Scientist: The target is a BolA family transcriptional regulator from Pseudomonadota, and the site poses an awkward chemical problem. A helix crowded with arginines and acids lies beside a strand that offers small greasy side chains and its own backbone. A binder has to pair charges on one side and pack neatly on the other. The starting binder is a nanobody, and residues are numbered sequentially along each chain, not by an antibody scheme.

Target: MTTGITAEALRARLAELLAPSQLEVIDESAAHAGHAGAAPGGGTHFRVRIASPRFAGLSPVARHRLVYDSLRDFLERGLHALAIETL

Starting binder: QVQLQESGGGLVQAGGSLRLSCAASGSSFSIDGMGWYRQAPGKQRELVAAIRSDGTEKYANSVKGRFTISRDNAANTVYLQMNSLKPEDTAVYYCNVKIAIGGGTFFAYWGQGTQVTVSS

Folding the sequences together gives this model.
Amino acid sequence: MTTGITAEALRARLAELLAPSQLEVIDESAAHAGHAGAAPGGGTHFRVRIASPRFAGLSPVARHRLVYDSLRDFLERGLHALAIETL
Amino acid sequence: QVQLQESGGGLVQAGGSLRLSCAASGSSFSIDGMGWYRQAPGKQRELVAAIRSDGTEKYANSVKGRFTISRDNAANTVYLQMNSLKPEDTAVYYCNVKIAIGGGTFFAYWGQGTQVTVSS
């Protein structure tokens, strides 16, 4: 089963946990087709651009970690790469 | 560029034990967490056990008390000690490693899998 790893799933998770003021989740899987870690049907490579009031007082590394921790179970379900940009 | 080397699978009688190992190698990475998953024929891959860099452990209910996960941070290696094995533990076991490479980028890597077969 490959369902449940979509940009929509990531967006929903981040909206629930981090109440972002800005949120963009980009499925970059097609750009990596045929590469190690890519799978037929996509859902392996995502970029997140996000701003959240939960970042207040956090260093850039801590902000990246907060977003990653919110999504880390997806990396256990087949997501290969996650690139996080905090705004 | 992380390479995973899994070992320790095989055929064992019910009640027996096996120890799985998974060594992560490569350069310029920080390991966030390591774990073991398994997939039996016709079933979905399921978590068996995971261990974070801070030592926090998590186990599937079906293996609690029988399986123990541990890690050697110096060797970037995770182990799964499997005791009191049952036929329902028969599956391909996969190592999963999550790494951080800086700048907000994270990767997950999977091993090729090692077969564990438990006969009665």
């Amino acid at each position: 089963m490959t369902t449940g790893i979509t940009a929509e799933a990531l967006r929903a998770r981040l909206a629930e946990l981090l109440a972002p003021s800005q949120l963009e989740v980009i499925d970059e899987s097609a750009a990596h087709a045929g590469h190690a870690g890519a799978a037929p049907g996509g859902g392996t490579h995502f970029r997140v651009r996000i701003a959240s009031p939960r970042f207040a007082g956090l260093s850039p590394v801590a902000r990246h970690r907060l977003v990653y921790d919110s999504l880390r179970d997806f990396l256990e379900r087949g997501l290969h790469a996650l690139a996080i940009e905090t705004l | 560029q992380v390479q995973l080397q899994e070992s320790g699978g095989g055929l064992v009688q019910a009640g027996g034990s096996l120890r799985l190992s998974c060594a992560a190698s490569g350069s310029s990475f920080s390991i966030d967490g390591m774990g073991w998953y398994r997939q039996a024929p016709g079933k979905q891959r399921e978590l068996v056990a995971a261990i974070r860099s801070d030592g926090t452990e998590k186990y599937a209910n079906s293996v609690k008390g029988r399986f123990t996960i541990s890690r050697d941070n110096a060797a970037n290696t995770v182990y799964l000690q499997m005791n009191s094995l049952k036929p329902e533990d028969t599956a391909v076991y996969y190592c999963n490693v999550k790494i951080a490479i800086g700048g907000g980028t994270f990767f997950a890597y999977w091993g090729q899998g090692t077969q564990v077969t438990v006969s009665s």

Colleague: One caution first. The structures are computed models, and every effect on binding comes from a computed interface score, not from an experiment.

In the starting model, the binder's Asp32 and Arg52 face the target helix, where Asp32 pairs with target Arg65 and Arg72, and Arg52 with target Asp69. The long CDR3 loop runs along the target strand.

Scientist: What would you expect if Asn96→Gln/Phe106→Thr/Tyr109→His, all in CDR3, were applied to the binder?

Colleague: Much weaker binding, by prediction. The model finds no trustworthy placement for this variant, so only the old contacts can be discussed. Phe106 packs on target Tyr68 and Ile84, Tyr109 packs on His80, and Asn96 only grazes Leu75 and Glu76. Thr106 is small and not aromatic, which probably costs packing, though the three mutations can't be separated.

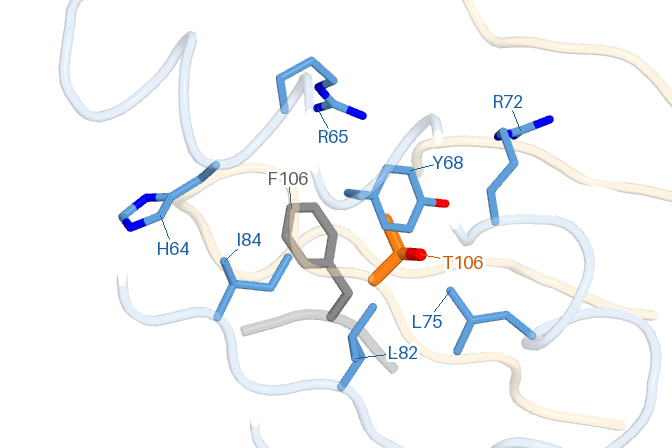
Phe106→Thr near target Tyr68 and Ile84, laid onto the earlier design's pose, with the old side chain gray, the new one orange and the target's residues blue. In every panel, a dashed line is a polar contact in that particular model; some don't hold up in repeat predictions, and the text doesn't count them.

Scientist: The starting design is still the best design so far. How would you classify Gly33→Tyr/Phe106→Tyr/Phe107→Lys, one mutation in CDR1 and two in CDR3?

Colleague: Strongly detrimental, according to the prediction. Again the variant has no dependable pose. Gly33 lightly touches target Arg72, while Phe107 packs on His80 and Ala81. Tyr106 would keep an aromatic ring beside Tyr68 and Ile84, so that change looks mild on paper. The contacts don't show which mutation does the damage.

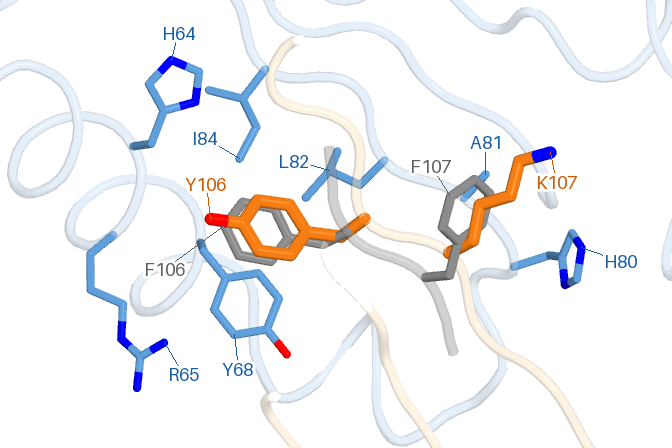
Phe106→Tyr and Phe107→Lys, with target Tyr68, His80, Ala81 and Ile84 among the residues drawn.

Scientist: And Phe106→Gln/Phe107→Thr, on the same starting design? Where does that land?

Colleague: Far below it in predicted affinity. Both aromatic rings go at once: the one packed on target Tyr68 and Ile84, and its neighbor on His80 and Ala81. The model can't place the result with confidence. Gln106 is polar and lacks a ring, so lost packing at 106 is a reasonable inference.

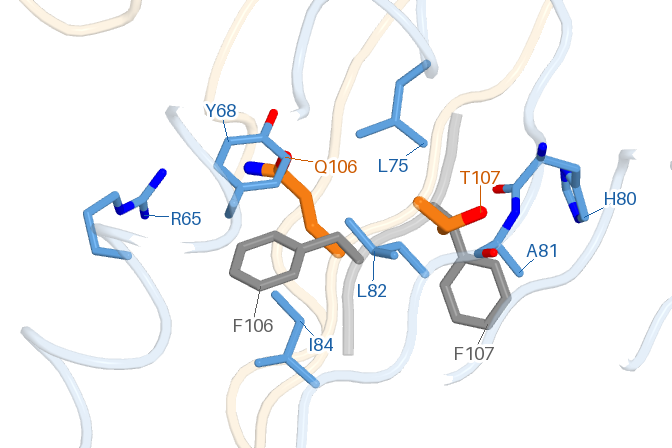
Phe106→Gln and Phe107→Thr, laid onto the earlier design's pose, near target Tyr68, His80, Ala81 and Ile84.

Scientist: Next is Asp32→Ile in CDR1, together with Thr105→Ile and Ala108→Leu in CDR3. What would you expect?

Colleague: Much weaker predicted binding than the starting design. Asp32 forms salt bridges with target Arg65 and Arg72 and a hydrogen bond to Tyr68. Ile32 has no charge to offer those arginines, which is a likely part of the loss. Thr105 touches Leu82 and Ala83 only lightly, and Ala108 packs on Leu75 while its backbone bonds with His80. No reliable pose shows what becomes of them.

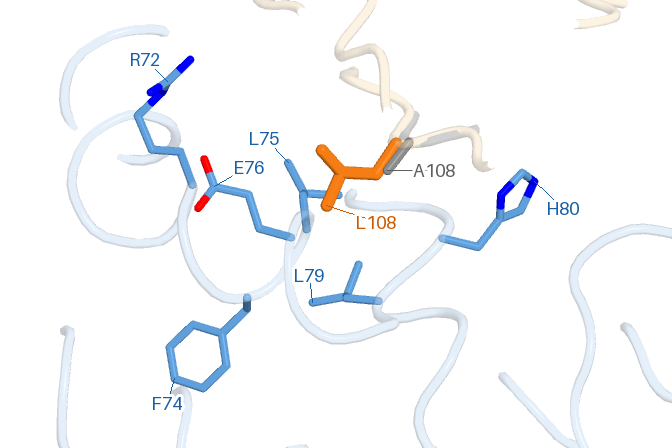
Ala108→Leu, laid onto the earlier design's pose, near target Leu75, Leu79 and His80.

Scientist: Take Lys98→Arg/Gly104→Glu/Phe106→Tyr, all in CDR3. Enhancing, neutral or detrimental?

Colleague: Detrimental, and by a wide margin in the prediction. Lys98 has a mixed position: it pairs with target Glu76 but sits near the like charge of Arg72. Arg98 keeps that positive charge. Gly104 shares a backbone hydrogen bond with Ile84, and Glu104 adds a bulky, charged side chain where there was none. That may disturb the loop, but the pose is too uncertain to confirm it.

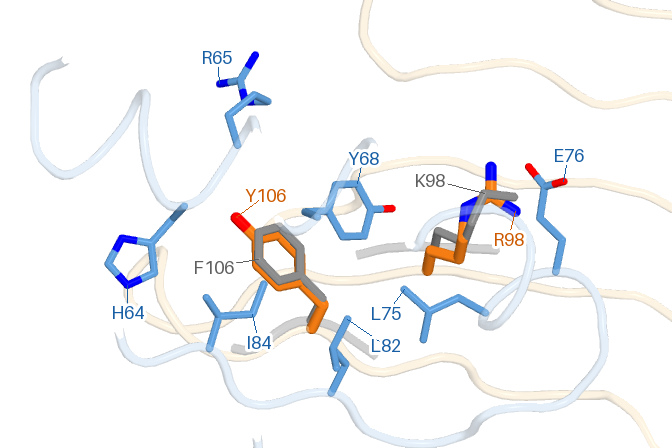
Phe106→Tyr and Lys98→Arg, with target Tyr68, Leu75, Glu76 and Ile84 among the residues drawn.

Scientist: Now both charged positions change: Asp32→Phe in CDR1 and Arg52→Trp in CDR2, plus Ala108→Val in CDR3. Where does this variant land?

Colleague: Far below the best design so far, which is still the start, in predicted binding. Asp32 answers target Arg65 and Arg72, and Arg52 answers Asp69 while packing on Arg72. Phe32 and Trp52 are both uncharged, so the loss of those salt bridges probably matters. Ala108→Val can't be judged separately, and the model commits to no pose.

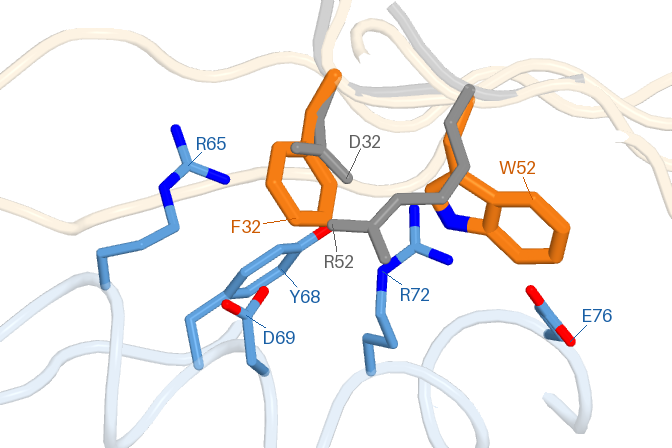
Asp32→Phe and Arg52→Trp, laid onto the earlier design's pose, near target Arg65, Tyr68, Asp69 and Arg72.

Scientist: What if the charge at 32 is kept? Consider Asp32→Glu/Thr105→Ser/Phe107→His.

Colleague: Expect much weaker binding here too, as modelled. Glu32 still carries the negative charge that target Arg65 and Arg72 could use, but its side chain is one carbon longer. His107 replaces the ring packed on His80 and Ala81, and Thr105 was only a light contact. Without a firm pose, the contacts don't explain the size of the drop.

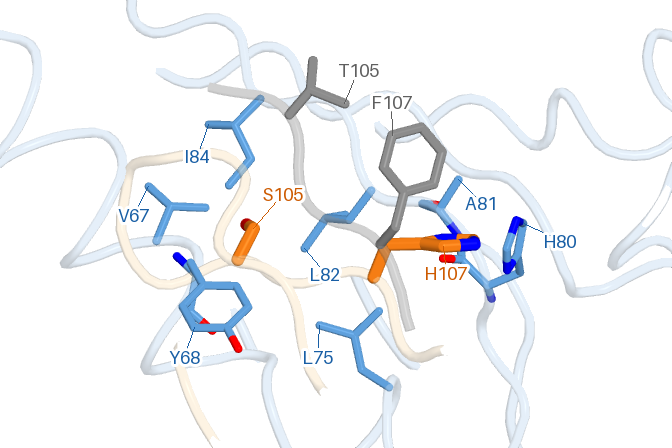
Phe107→His and Thr105→Ser, laid onto the earlier design's pose, near target His80, Ala81 and Leu82.

Scientist: Then Arg52→Ser in CDR2, with Asn96→Thr and Gly104→Asp in CDR3. How do you classify it?

Colleague: Strongly detrimental in the computed ranking. Ser52 can't replace the positive charge that pairs with target Asp69, a plausible cost. Gly104, bonded through its backbone to Ile84, gains a charged side chain as well. Asn96 barely meets Leu75 and Glu76. The new arrangement can't be modelled with any certainty, so the blame stays shared.

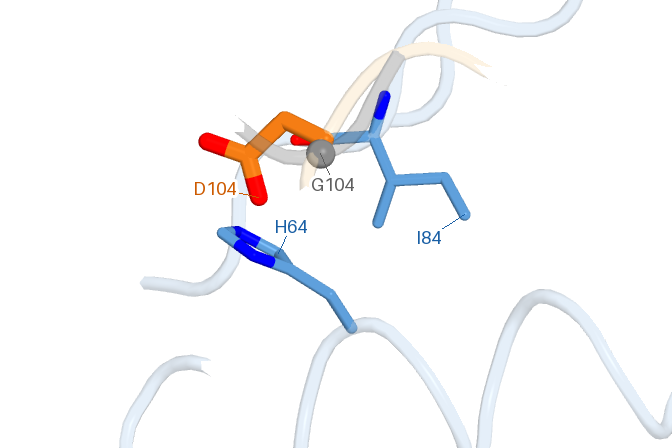
Gly104→Asp, laid onto the earlier design's pose, near target His64 and Ile84.

Scientist: A smaller set: Gly33→Gln in CDR1 and Lys98→Arg in CDR3. Where does it land?

Colleague: Well below the starting design, by prediction. Arg98 keeps the charge that suits target Glu76 but also the one that sits badly near Arg72. Gln33 puts a neutral side chain near Arg72, where Gly33 made only slight contact. Neither change looks drastic, and with no settled pose the contacts leave the large drop unexplained.

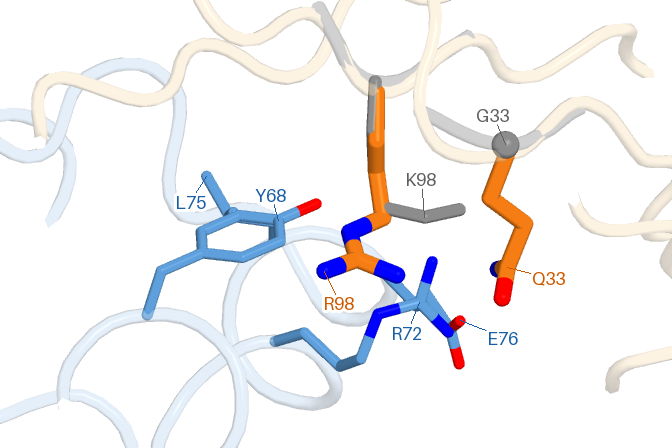
Lys98→Arg and Gly33→Gln, laid onto the earlier design's pose, near target Arg72, Leu75 and Glu76.

Scientist: Gly103→Pro/Phe107→His, both in CDR3. What would you expect?

Colleague: Much weaker predicted binding. Gly103 only brushes target His64 and Ile84, but glycine is flexible and proline is rigid, so the loop may no longer follow the strand. Phe107 gives up its place on His80 and Ala81 to a more polar ring. The model offers no believable pose to test either idea.

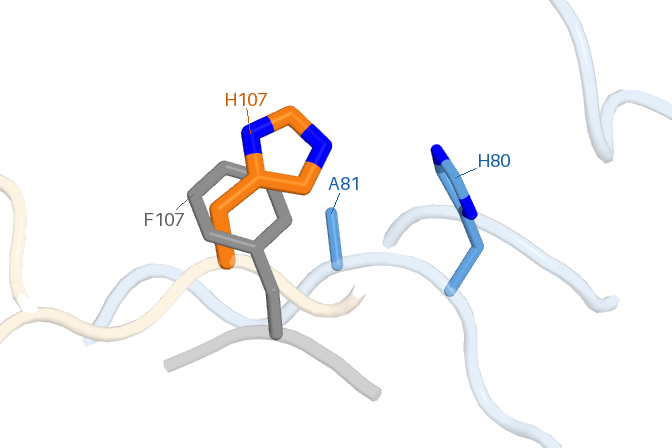
Phe107→His near target His80 and Ala81.

Scientist: And Gly103→Leu/Phe106→Gly/Tyr109→Ile, still on the starting design?

Colleague: Detrimental again, with a large predicted loss. Gly106 has no side chain to pack on target Tyr68 and Ile84, which is the likeliest weakness. Ile109 also drops the aromatic ring resting on His80, and Leu103 adds bulk near His64 and Ile84. No single mutation can be isolated, and the pose is unreliable.

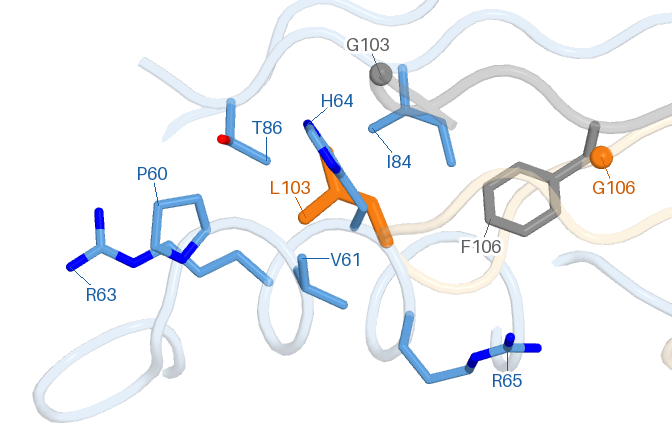
Phe106→Gly and Gly103→Leu, laid onto the earlier design's pose, with target His64 and Ile84 among the residues drawn.

Scientist: Now Gly33→Glu in CDR1, with Lys98→Leu and Phe106→Tyr in CDR3. Where does that variant land?

Colleague: Above the starting design in predicted affinity, so it becomes the best design so far. The binder shifts on the target. Glu33 forms a salt bridge with target Arg72, despite the like charge of Asp69 nearby. Leu98 gives up the salt bridge with Glu76 and packs on Tyr68. Tyr106 packs on His64 and Ile84, hydrogen-bonds to His64, and keeps the backbone bond with Leu82.

Elsewhere, Ser53 and Asp54 now engage Arg65, while Asp32 loses Arg72, Arg52 stops packing on Arg72, and Ala108 leaves Leu75. Lys58 comes near the like charge of Arg72. A better charge match around Arg72 may help, but the three mutations share the credit.

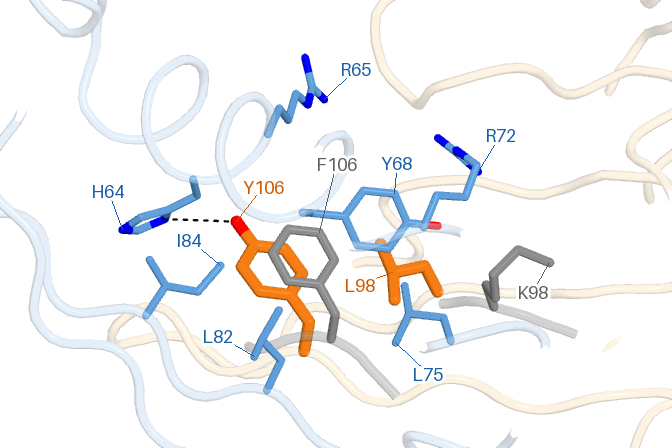
Phe106→Tyr and Lys98→Leu, with target His64, Tyr68, Arg72 and Ile84 among the residues drawn.

Scientist: Building on that design, what about Lys58→Arg in CDR2 and Phe107→Glu in CDR3?

Colleague: Expect stronger binding, by prediction, so this pair is carried forward too. The contacts don't explain why. Arg58 remains a positive charge near target Arg72, just as Lys58 was. Glu107 still packs on Ala81 but loses Phe107's contact with His80. Evidently the ring at 107 isn't essential in this context.

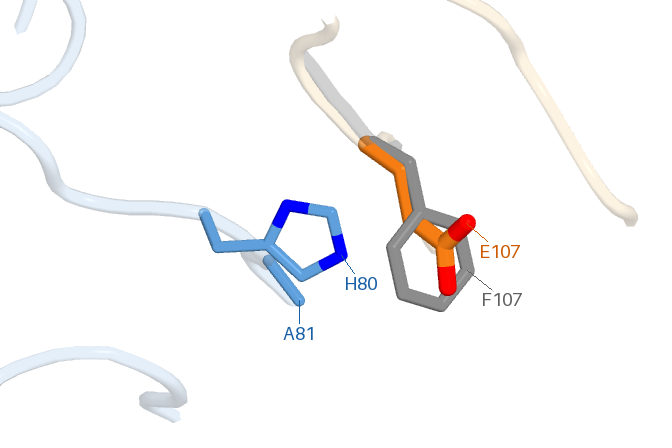
Phe107→Glu near target His80 and Ala81.

Scientist: On this new best design so far, try Glu33→Asp/Ala108→Ser. Both look conservative. Enhancing or detrimental?

Colleague: Detrimental, with a large predicted drop, and this time there is a pose to read. Asp33 pairs with target Arg65 instead of Arg72; its side chain is shorter than that of Glu33, which may be why. Residue 108 trades its backbone bonds with His80 for one with Leu82, and Ser108 packs on Tyr68. The binder shifts, and Glu107 loses Ala81. Which mutation drives the shift is unclear.

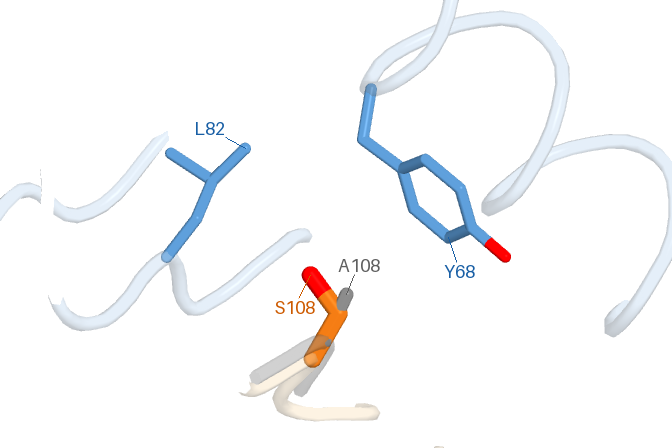
Ala108→Ser near target Tyr68 and Leu82, with the old binder laid onto the new pose.

Scientist: With the best design so far unchanged, consider Asp32→Trp/Gly104→Phe/Glu107→Trp. What would you expect?

Colleague: Much weaker binding, as computed. Asp32 now pairs with target Arg65 and hydrogen-bonds to Tyr68, and Trp32 can't supply that negative charge. Phe104 puts a large ring where Gly104 meets Ile84 through its backbone, and Trp107 replaces a residue packed on Ala81. The pose is unresolved, so the lost charge is only one likely cause.

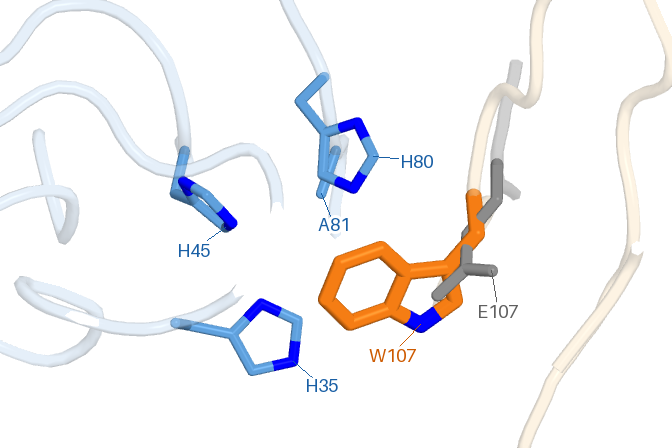
Glu107→Trp, with target His80 and Ala81 among the residues drawn.

Scientist: And Asp32→Asn/Glu107→Leu, on the same design?

Colleague: It lands far below in the predicted ranking. Asn32 is close in size to Asp32 but neutral, so it can't form the salt bridge with target Arg65. Leu107 swaps a charged side chain for a greasy one beside Ala81. The lost charge at 32 is a fair suspect, though the pair was changed together and the model gives no secure pose.

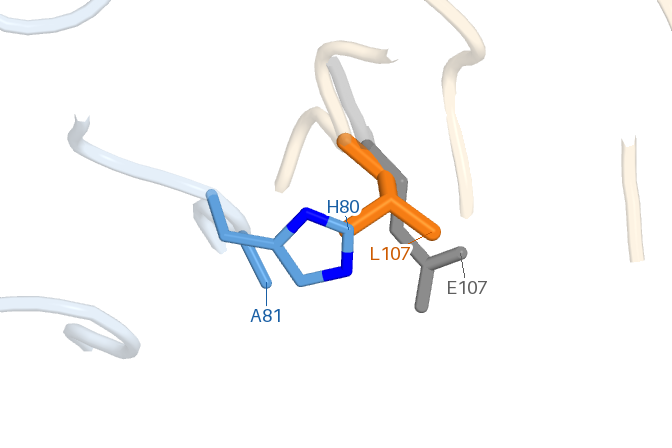
Glu107→Leu, laid onto the earlier design's pose, near target His80 and Ala81.

Scientist: So which design ends up best?

Colleague: The one carrying Gly33→Glu/Lys58→Arg/Lys98→Leu/Phe106→Tyr/Phe107→Glu. It is predicted to bind far better than the start, with moderate confidence in its modelled interface.

Final design: QVQLQESGGGLVQAGGSLRLSCAASGSSFSIDEMGWYRQAPGKQRELVAAIRSDGTERYANSVKGRFTISRDNAANTVYLQMNSLKPEDTAVYYCNVLIAIGGGTYEAYWGQGTQVTVSS

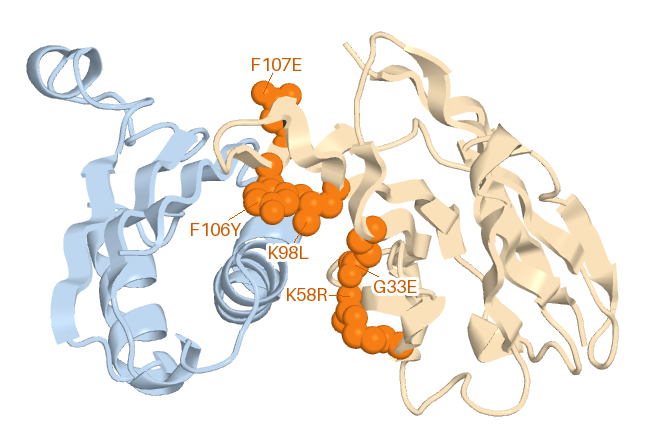
The whole final complex, with the target pale blue, the binder pale orange and the side chains that differ from the start shown as orange spheres.

Scientist: What, then, does this target want from a binder?

Colleague: The predictions favor negative charge facing the helix's arginines. Asp32 and Asp54 pair with target Arg65, and Glu33 with Arg72. Every replacement of Asp32 falls in a losing variant, even Glu, so both charge and size may count there. Arg52 supplies the positive charge for Asp69, and both variants that replace it with an uncharged residue lose.

Along the strand, the predictions favor an aromatic residue at 106. Tyr106 appears in the winning combination but also in two losing ones, so it isn't sufficient alone. Thr, Gln and Gly there all accompany large losses. Leu98 is part of a gain, while Arg98 appears only in losses. At 107, Glu is the only replacement found in a gain, for reasons the contacts leave open.

The cautious course is to leave Gly103, Gly104 and Ala108 alone, since every variant that changes them does far worse. Tyr109, packed on target His80, also looks worth keeping. Most of these mutations were tried in groups, so these are preferences to test, not rules.